# Design review: an antibody Fv against a bacterial thioesterase

Target, a bacterial thioesterase: MPRVFTQTFTVPPDAIDELRHVNNLKYLAWMQDVAIAHSTARGWPLERYLRSGAGFVVRSHAIEYRRPAFLGEEIALHTWVAGFGQRSSPRKYLFRRTRDNQILATAETGWVFVDFRSGQPRDIPDDLRAAFEVVPPEEEEALLAA

Starting Fv, with heavy (H:) and light (L:) chains each numbered sequentially: VH: QVQLQESGPGLVKPSETLSLTCTVSGFSLTNFDMHWVRQAPGKGLEWLGVIRYDGNAYYNTPFTSRLTISVDTSKNQFSLKLSSVTAADTAVYYCARQIFTDLRHWGQGTLVTVSS VL: EIVLTQSPDFQSVTPKEKVTITCRASQSISSKLHWYQQKPDQSPKLLIKHAEVLFSGIPSRFSGSGSGTDFTLTINSLEAEDAATYYCQQFSIDSFTFGQGTKLEIK

The predicted pose of the binder on its target:
Amino acid sequence: MPRVFTQTFTVPPDAIDELRHVNNLKYLAWMQDVAIAHSTARGWPLERYLRSGAGFVVRSHAIEYRRPAFLGEEIALHTWVAGFGQRSSPRKYLFRRTRDNQILATAETGWVFVDFRSGQPRDIPDDLRAAFEVVPPEEEEALLAA
Amino acid sequence: QVQLQESGPGLVKPSETLSLTCTVSGFSLTNFDMHWVRQAPGKGLEWLGVIRYDGNAYYNTPFTSRLTISVDTSKNQFSLKLSSVTAADTAVYYCARQIFTDLRHWGQGTLVTVSS
Amino acid sequence: EIVLTQSPDFQSVTPKEKVTITCRASQSISSKLHWYQQKPDQSPKLLIKHAEVLFSGIPSRFSGSGSGTDFTLTINSLEAEDAATYYCQQFSIDSFTFGQGTKLEIK
């Protein structure tokens, strides 16, 4: 899936809570990590944002936890850019357990592009927009149906 | 090709139960939330309810006492039953598939007339 | 319960005109609002997601804006094929409410 960025990882011991499944807060950490990895792979690592004096901050997260995950399970985490506004961009996520192909969680982050010095929203630069391909609906739907 | 097709009787008598089926093809119901929406002649869209991927259903408030939505994943079908119908329930009934937060795919709709 | 009120209910329009449709929510829904287009004798189709994001394949003459309670759909240069009824819809985990609709007809 050329426009969808994927990282596969094994659930480590430090992700497990007292109920013996993955702590729901860990999903947020994995979402942030994969978003940074995707941006880096597209030529926008953290250092480039810092040099430009602007970058994305989270406006919102939405996560739907469908099934628990357990220690040692392998997760494929898929992420993609779902669109661009003038100063904002939705990013979507799909957590899928590789052993049985079950969807563990779906999620979305609303990112706002801000000037680091003023803290105010600003227009997303054209070269940043061009670095990411917005995923077409049929590819998104196929990923969910897999 | 994703397809949704509503089916059921076009005429239902007052006080009886309206039963409709949506048959899907091109995907499995297992991972998707599925909706019923209706439209009375000359009127707007009215959301009836959703059945979630896990089989739990949620209904629009006016319909909670009369509406049941169910799924049979082995037949690629989900259904609607609306009890105690009146002329006000005359409408085109649509089934729709949710993708994330939007109703992405719609059936062509089926007209149900409630008349004695 | 969230009520969505659209304005106007009906408008006769001329091709090439700029058309504005509004949707007001009875309480804040942030940007959790979609717009749908329904042509005569057809099923509704998704037009705009999350108040402002055009769905794939939708002409750039369509745009959406707003947050909180007040939302706007704009058609910057109306085409004849844009004659349809337009619905806003709020969404939540267990509730999906439509506005009453705005019908556009060609003069």

All structures and binding effects described here were predicted computationally, not measured.

## CDR-H1 and the target's C-terminal end

The H:F32G/L:F55R mutant's predicted grip on the target was far looser than that of the starting design. H:Phe32 had rested against target Leu144 and Ala145, and L:Phe55 against target Pro137. Removing two aromatic rings probably cost nonpolar packing, but the mutant could not be placed reliably on the target, and the start remained the parent sequence.

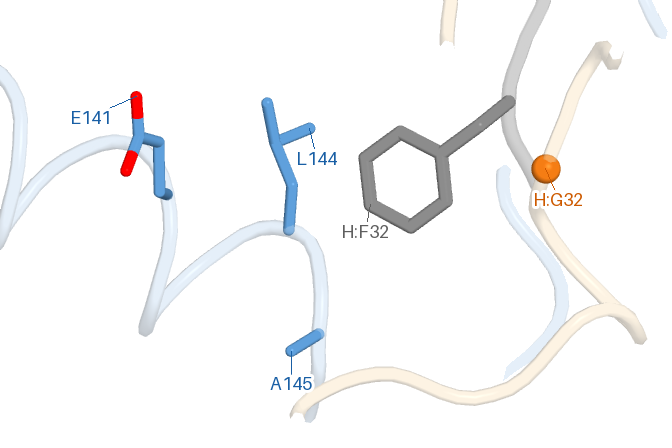
H:F32G beside target Glu141, Leu144 and Ala145, with the old side chain gray, the new one orange and target residues blue. Here and below, any dashes link polar atoms that lie close in one sampled model; the description keeps to bonds found in a majority of the models.

Carrying H:N31K/H:T101S, the modelled complex appeared more stable than that of the parent sequence. H:Asn31 had hydrogen-bonded to the backbone of target Leu144. The longer lysine reached the backbone of Ala145 and Ala146 and packed against Ala145, despite approaching the target's positive Arg96. H:Ser101 added a hydrogen bond to target Glu108, where threonine had made no lasting contact. Either edit could have helped, and both were carried forward.

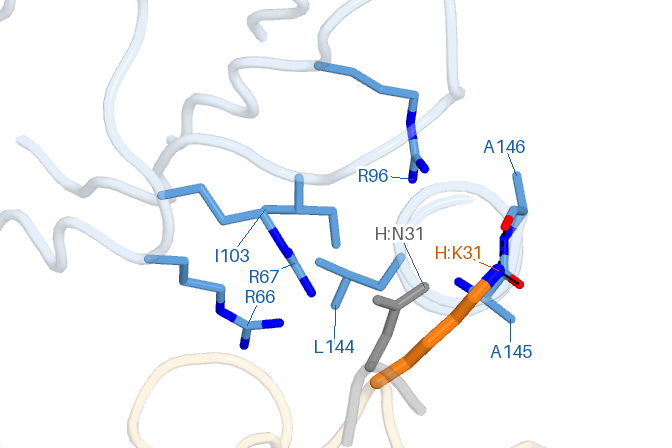
H:N31K among target Arg66, Arg96, Leu144, Ala145 and Ala146.

## CDR-H3 and the surface around target Lys92

Under H:S101G/H:R104Y/L:S31Q, interaction with the target was predicted to be favoured. H:Arg104 had formed salt bridges with target Glu140 and Glu141 while lying near the like-charged Lys92. Tyrosine instead packed against target Pro137 and bonded to its backbone, and H:Arg97 took up a bridge to Glu141. L:Gln31 kept serine's hydrogen bond to target Arg59 and added one to Ser88. These gains apparently outweighed the losses, including the bond from H:Ser101, and all three edits entered the parent sequence.

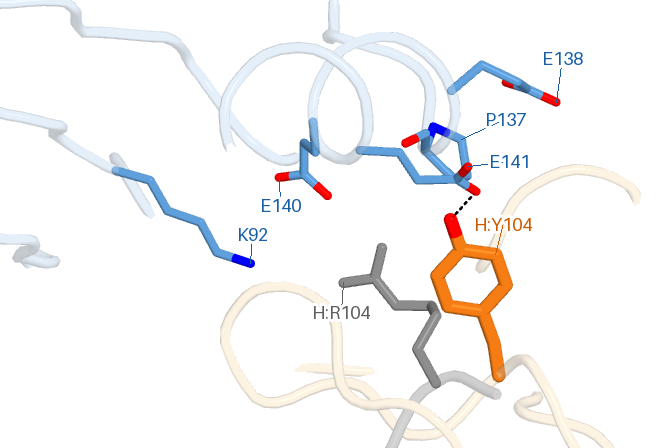
H:R104Y with target Lys92, Pro137, Glu140 and Glu141.

Predicted affinity after H:F100Q/L:S56M stood far below that of the parent sequence. H:Phe100 had lain against target Trp80, Lys92, Thr106, Glu140 and Leu144, of which glutamine retained only Lys92 and Leu144. L:Met56 touched target Pro136, whereas serine had touched Pro137. A flexible amide probably filled the ring's space poorly, and neighbouring H:Ile99 lost its packing too. Neither edit was kept.

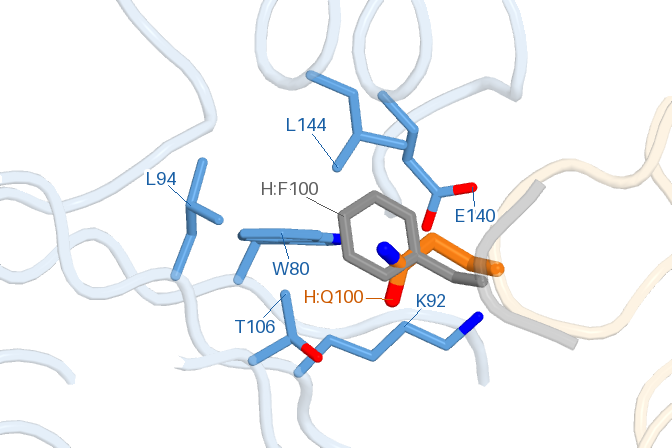
H:F100Q with target Trp80, Lys92, Thr106, Glu140 and Leu144.

## CDR-L2 and the adjoining heavy-chain contacts

With H:K31F/L:E52D/L:F55D, computed binding deteriorated sharply, and no dependable bound structure emerged. Phenylalanine could not supply H:Lys31's side-chain hydrogen bond to target Ala146. The shorter L:Asp52 may have fallen short of target Ser88, and L:Asp55 offered a charge where a ring had covered target Pro137. The mutant was dropped.

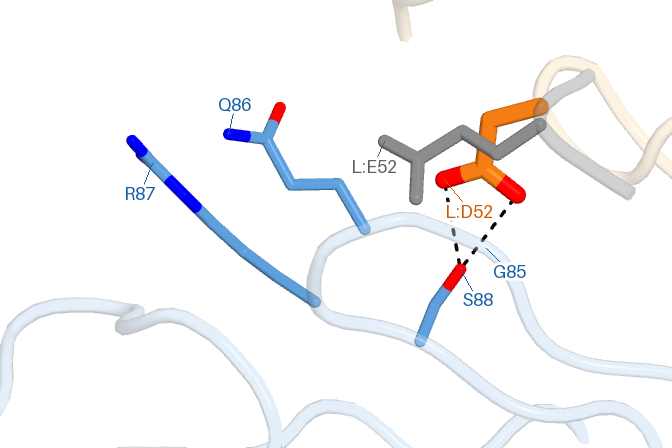
L:E52D beside target Gly85, Gln86, Arg87 and Ser88.

According to the prediction, H:I99L/L:H50Y made the binder about as good at holding the target as before. H:Leu99 kept isoleucine's contacts with target Glu140 and Glu141 and added Pro137. L:Tyr50 kept histidine's contact with target Pro90, reached Lys92 and hydrogen-bonded to Glu108. However, H:Phe100 and H:Tyr104 each lost a hydrogen bond, which may have cancelled the gains. The parent sequence was retained.

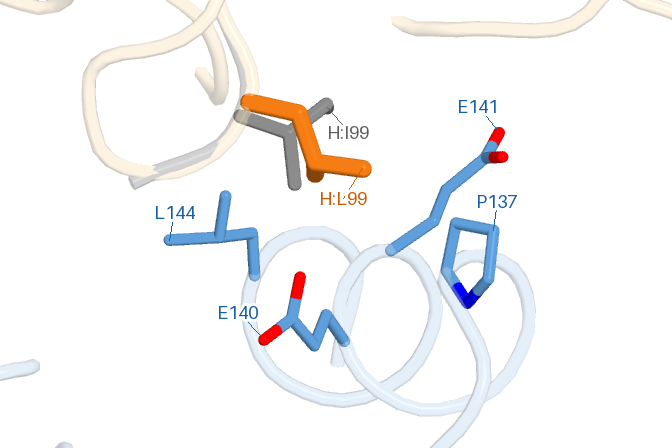
H:I99L with target Pro137, Glu140, Glu141 and Leu144.

The H:K31F/L:E52Q/L:V53R mutant's modelled grip was much looser than the parent sequence's, and it was set aside. L:Val53 had fitted against target Gly83, Phe84 and Pro90, a patch that may not accommodate a long, charged arginine. Glutamine could in principle have kept L:Glu52's hydrogen bond, while H:Lys31's was again forfeited. With the binding geometry uncertain, the cause stayed unresolved.

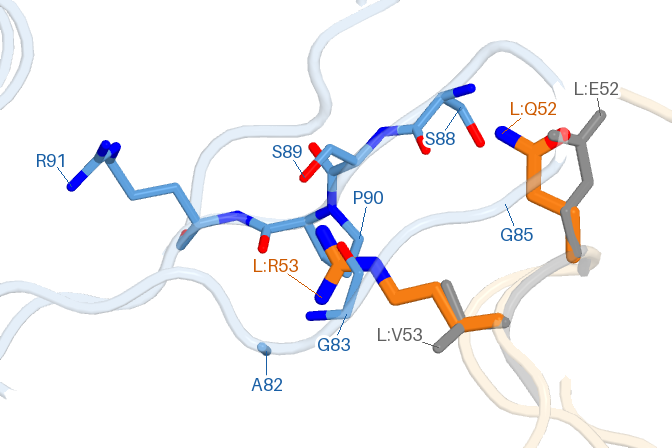
L:V53R and L:E52Q laid onto the earlier design's pose, near target Gly83, Ser88 and Pro90.

## CDR-H2 and the rim of the interface

With H:R52K/H:Y53F/H:I99F, the predicted complex appeared less stable than that of the parent sequence. H:Lys52 preserved the salt bridge to target Glu64, and H:Phe53 stayed against Arg66 while also touching Glu64. H:Phe99 kept contact with target Glu140 but exchanged Glu141 for Leu144. Elsewhere, H:Lys31 and H:Phe32 stopped packing against target Ala145, H:Asp33 approached the like-charged Glu64, and H:Phe100 lost its backbone bond to Lys92. This suggested an unhelpful shift of the heavy chain, and the edits were not carried forward.

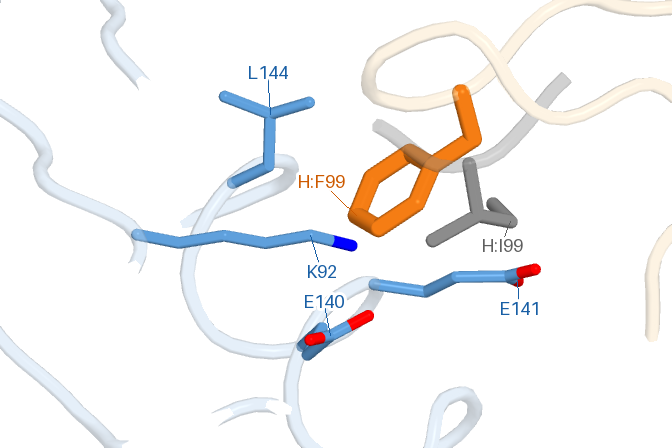
H:I99F with target Lys92, Glu140, Glu141 and Leu144.

Under H:K31N/H:Y104N/L:E52D, the interaction was predicted to be strongly disfavoured. All three side chains became smaller, at positions that had contacted target Ala145 and Ala146, Pro137, and Ser88, respectively. Lost reach was a plausible cause, although the model gave no trustworthy placement to confirm it. The parent sequence stood.

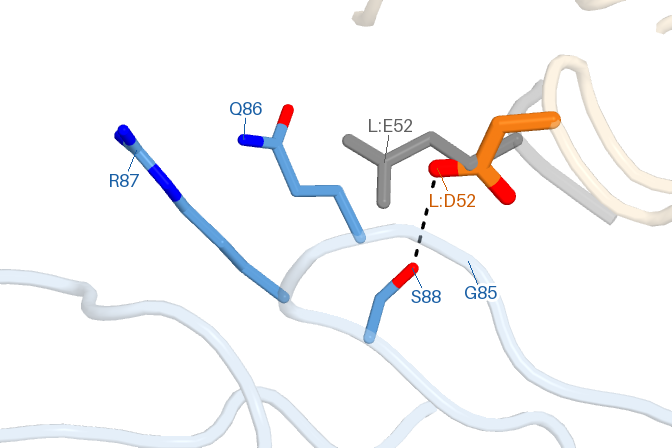
L:E52D facing the target stretch from Gly85 to Ser88.

Expected affinity after H:K31M/L:Q31S/L:V53F fell far below that of the parent sequence, and the new contacts could not be assigned. Methionine lacked the amine with which lysine could bond to target Ala146, and L:Ser31 had earlier reached target Arg59 but not Ser88. Phenylalanine may also have crowded L:Val53's site beside target Pro90. None of the edits was kept.

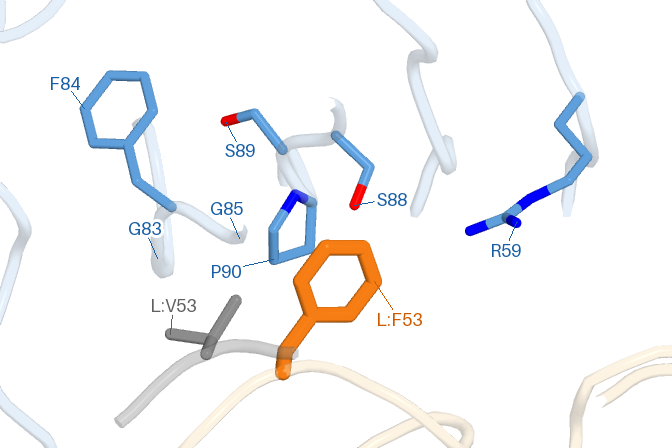
L:V53F with target Gly83, Phe84, Ser88 and Pro90.

With H:Y53T/H:F100N/L:V53H, predicted binding deteriorated severely, leaving no credible docking arrangement. The heavy-chain edits removed one ring from target Arg66 and another from the surface around Trp80, while histidine brought bulk and polarity to L:Val53's nonpolar site. Packing probably suffered in several places, and the mutant was discarded.

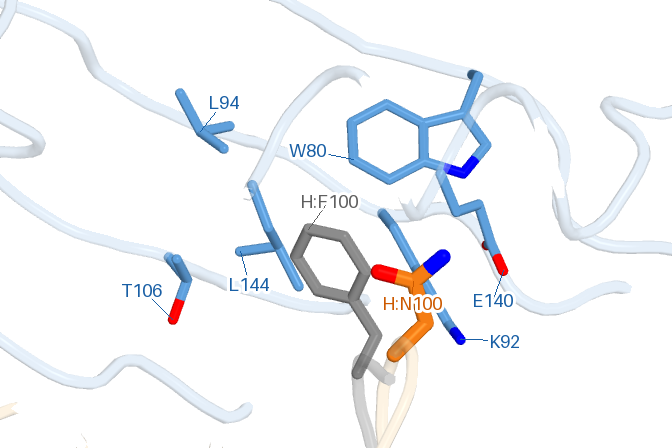
H:F100N laid onto the earlier design's pose, near target Trp80, Lys92, Thr106 and Leu144.

## The target's acidic helix and Arg59

According to the prediction, H:Y53F/H:Y104D/L:Q31D made the binder far worse at holding the target. H:Phe53 still lay against target Arg66, but H:Asp104 lost tyrosine's hold on Pro137 and found no stable partner, perhaps repelled by Glu140 and Glu141. L:Asp31 formed a salt bridge with target Arg59, yet gave up Ser88 and sat near the negative Glu108. The new ion pair evidently did not compensate, and the parent sequence was unchanged.

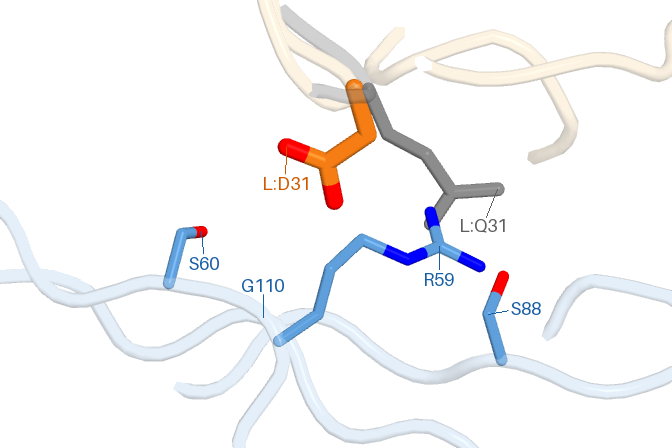
L:Q31D with target Arg59, Ser60 and Ser88.

The H:Y53F/H:Y104D/L:S92A mutant's computed grip was also far looser, and its position on the target was uncertain. L:Ser92 had made no persistent contact, so suspicion fell on the two edits shared with the preceding mutant. H:Y104D seemed the likelier cause, since H:Phe53 had twice preserved packing against target Arg66, but neither was tested alone. This mutant was dropped too.

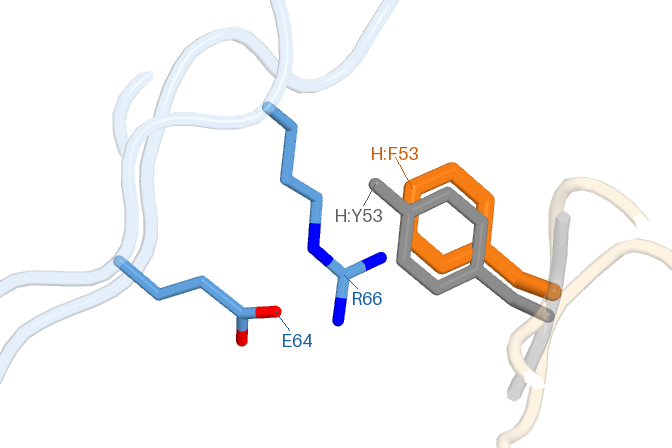
H:Y53F beside target Glu64 and Arg66.

Carrying H:K31L/H:R97Y, the complex was predicted to be much less stable, with no reliable structure to inspect. The edits removed the lysine that bonded to target Ala146 and the arginine that paired with target Glu141. Losing two positive charges beside this acidic end of the target was a plausible explanation, and neither edit was retained.

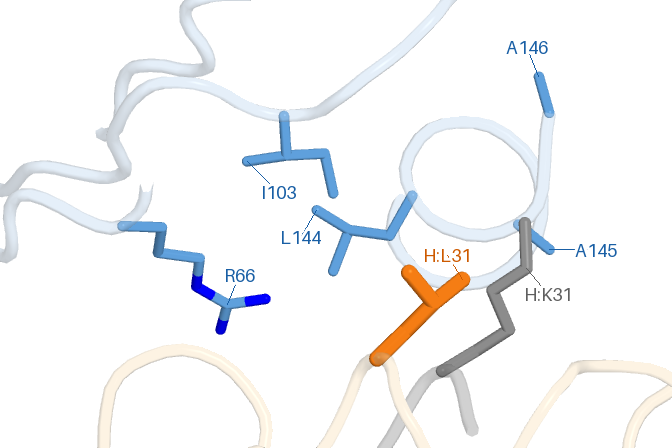
H:K31L with target Arg66, Ile103, Leu144, Ala145 and Ala146.

Under H:Q98E/H:I99F/H:Y104R, the modelled interaction was favoured over that of the parent sequence. H:Phe99 kept isoleucine's contacts with target Glu140 and Glu141 and extended to Trp80, Lys92 and Leu144. H:Arg104 gave up target Pro137 and restored the salt bridges to Glu140 and Glu141, again close to Lys92. Neither residue at H:98 held a steady contact. L:Lys49 gained a bridge to target Glu140 and a bond to the Ala82 backbone, while H:Phe100 lost its Glu140 contact and its backbone bond to Lys92. Because H:I99F had also appeared in a poorer mutant, its value probably depended on the accompanying edits. All three were kept.

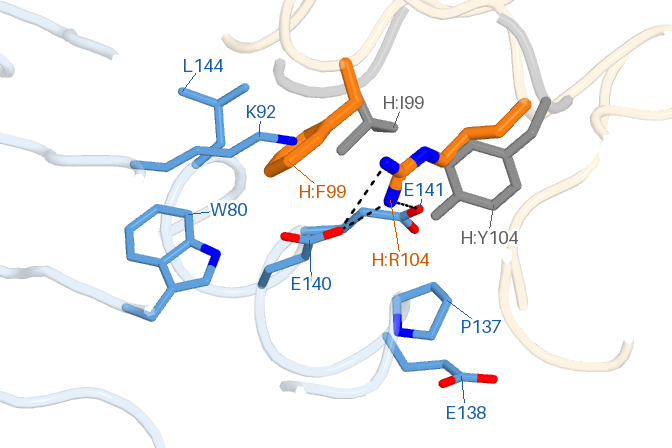
H:I99F and H:Y104R with target Trp80, Lys92, Pro137, Glu140, Glu141 and Leu144.

## The interface as a whole

That mutant was the best overall, with predicted binding far better than the start's. Its net edits were H:N31K/H:Q98E/H:I99F/H:T101G/L:S31Q.

Final sequence: VH: QVQLQESGPGLVKPSETLSLTCTVSGFSLTKFDMHWVRQAPGKGLEWLGVIRYDGNAYYNTPFTSRLTISVDTSKNQFSLKLSSVTAADTAVYYCAREFFGDLRHWGQGTLVTVSS VL: EIVLTQSPDFQSVTPKEKVTITCRASQSISQKLHWYQQKPDQSPKLLIKHAEVLFSGIPSRFSGSGSGTDFTLTINSLEAEDAATYYCQQFSIDSFTFGQGTKLEIK

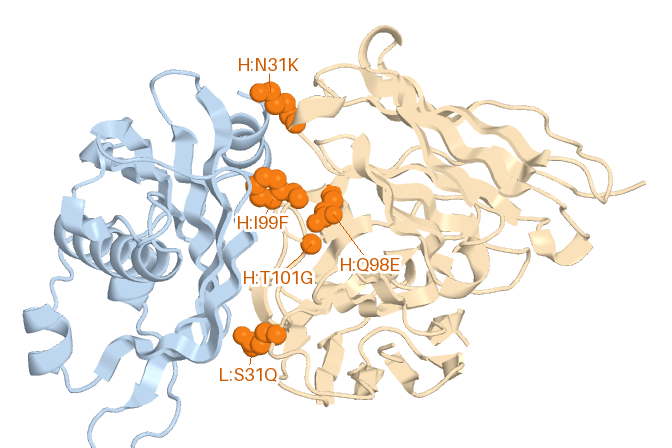
The whole final complex, with the target pale blue, the binder pale orange and side chains that differ from the start as orange spheres.

The predictions favoured an aromatic centre, with H:Phe99 and H:Phe100 against target Trp80 and Lys92, bordered by positive side chains facing the acidic C-terminal helix. H:Arg97, H:Arg104 and L:Lys49 paired with target Glu140 or Glu141, and H:Lys31 reached the Ala146 backbone. Tyrosine also served at H:104, by packing against target Pro137. At the rim, the better designs kept rings at H:32, H:53 and L:55, against target Leu144, Arg66 and Pro137 respectively, and a compact valine at L:53. L:Gln31 and L:Glu52 supplied polar groups long enough to reach target Ser88.

The predictions argued against polar replacements for H:Phe100, aspartate or asparagine at H:104, hydrophobic residues at H:31, larger residues at L:53, charges at L:55 and shorter side chains at L:31 or L:52. Every mutant combined several edits, so these preferences remain inferences from combinations. What the predictions favoured most consistently was keeping the aromatic packing intact while surrounding it with polar side chains of suitable reach and charge.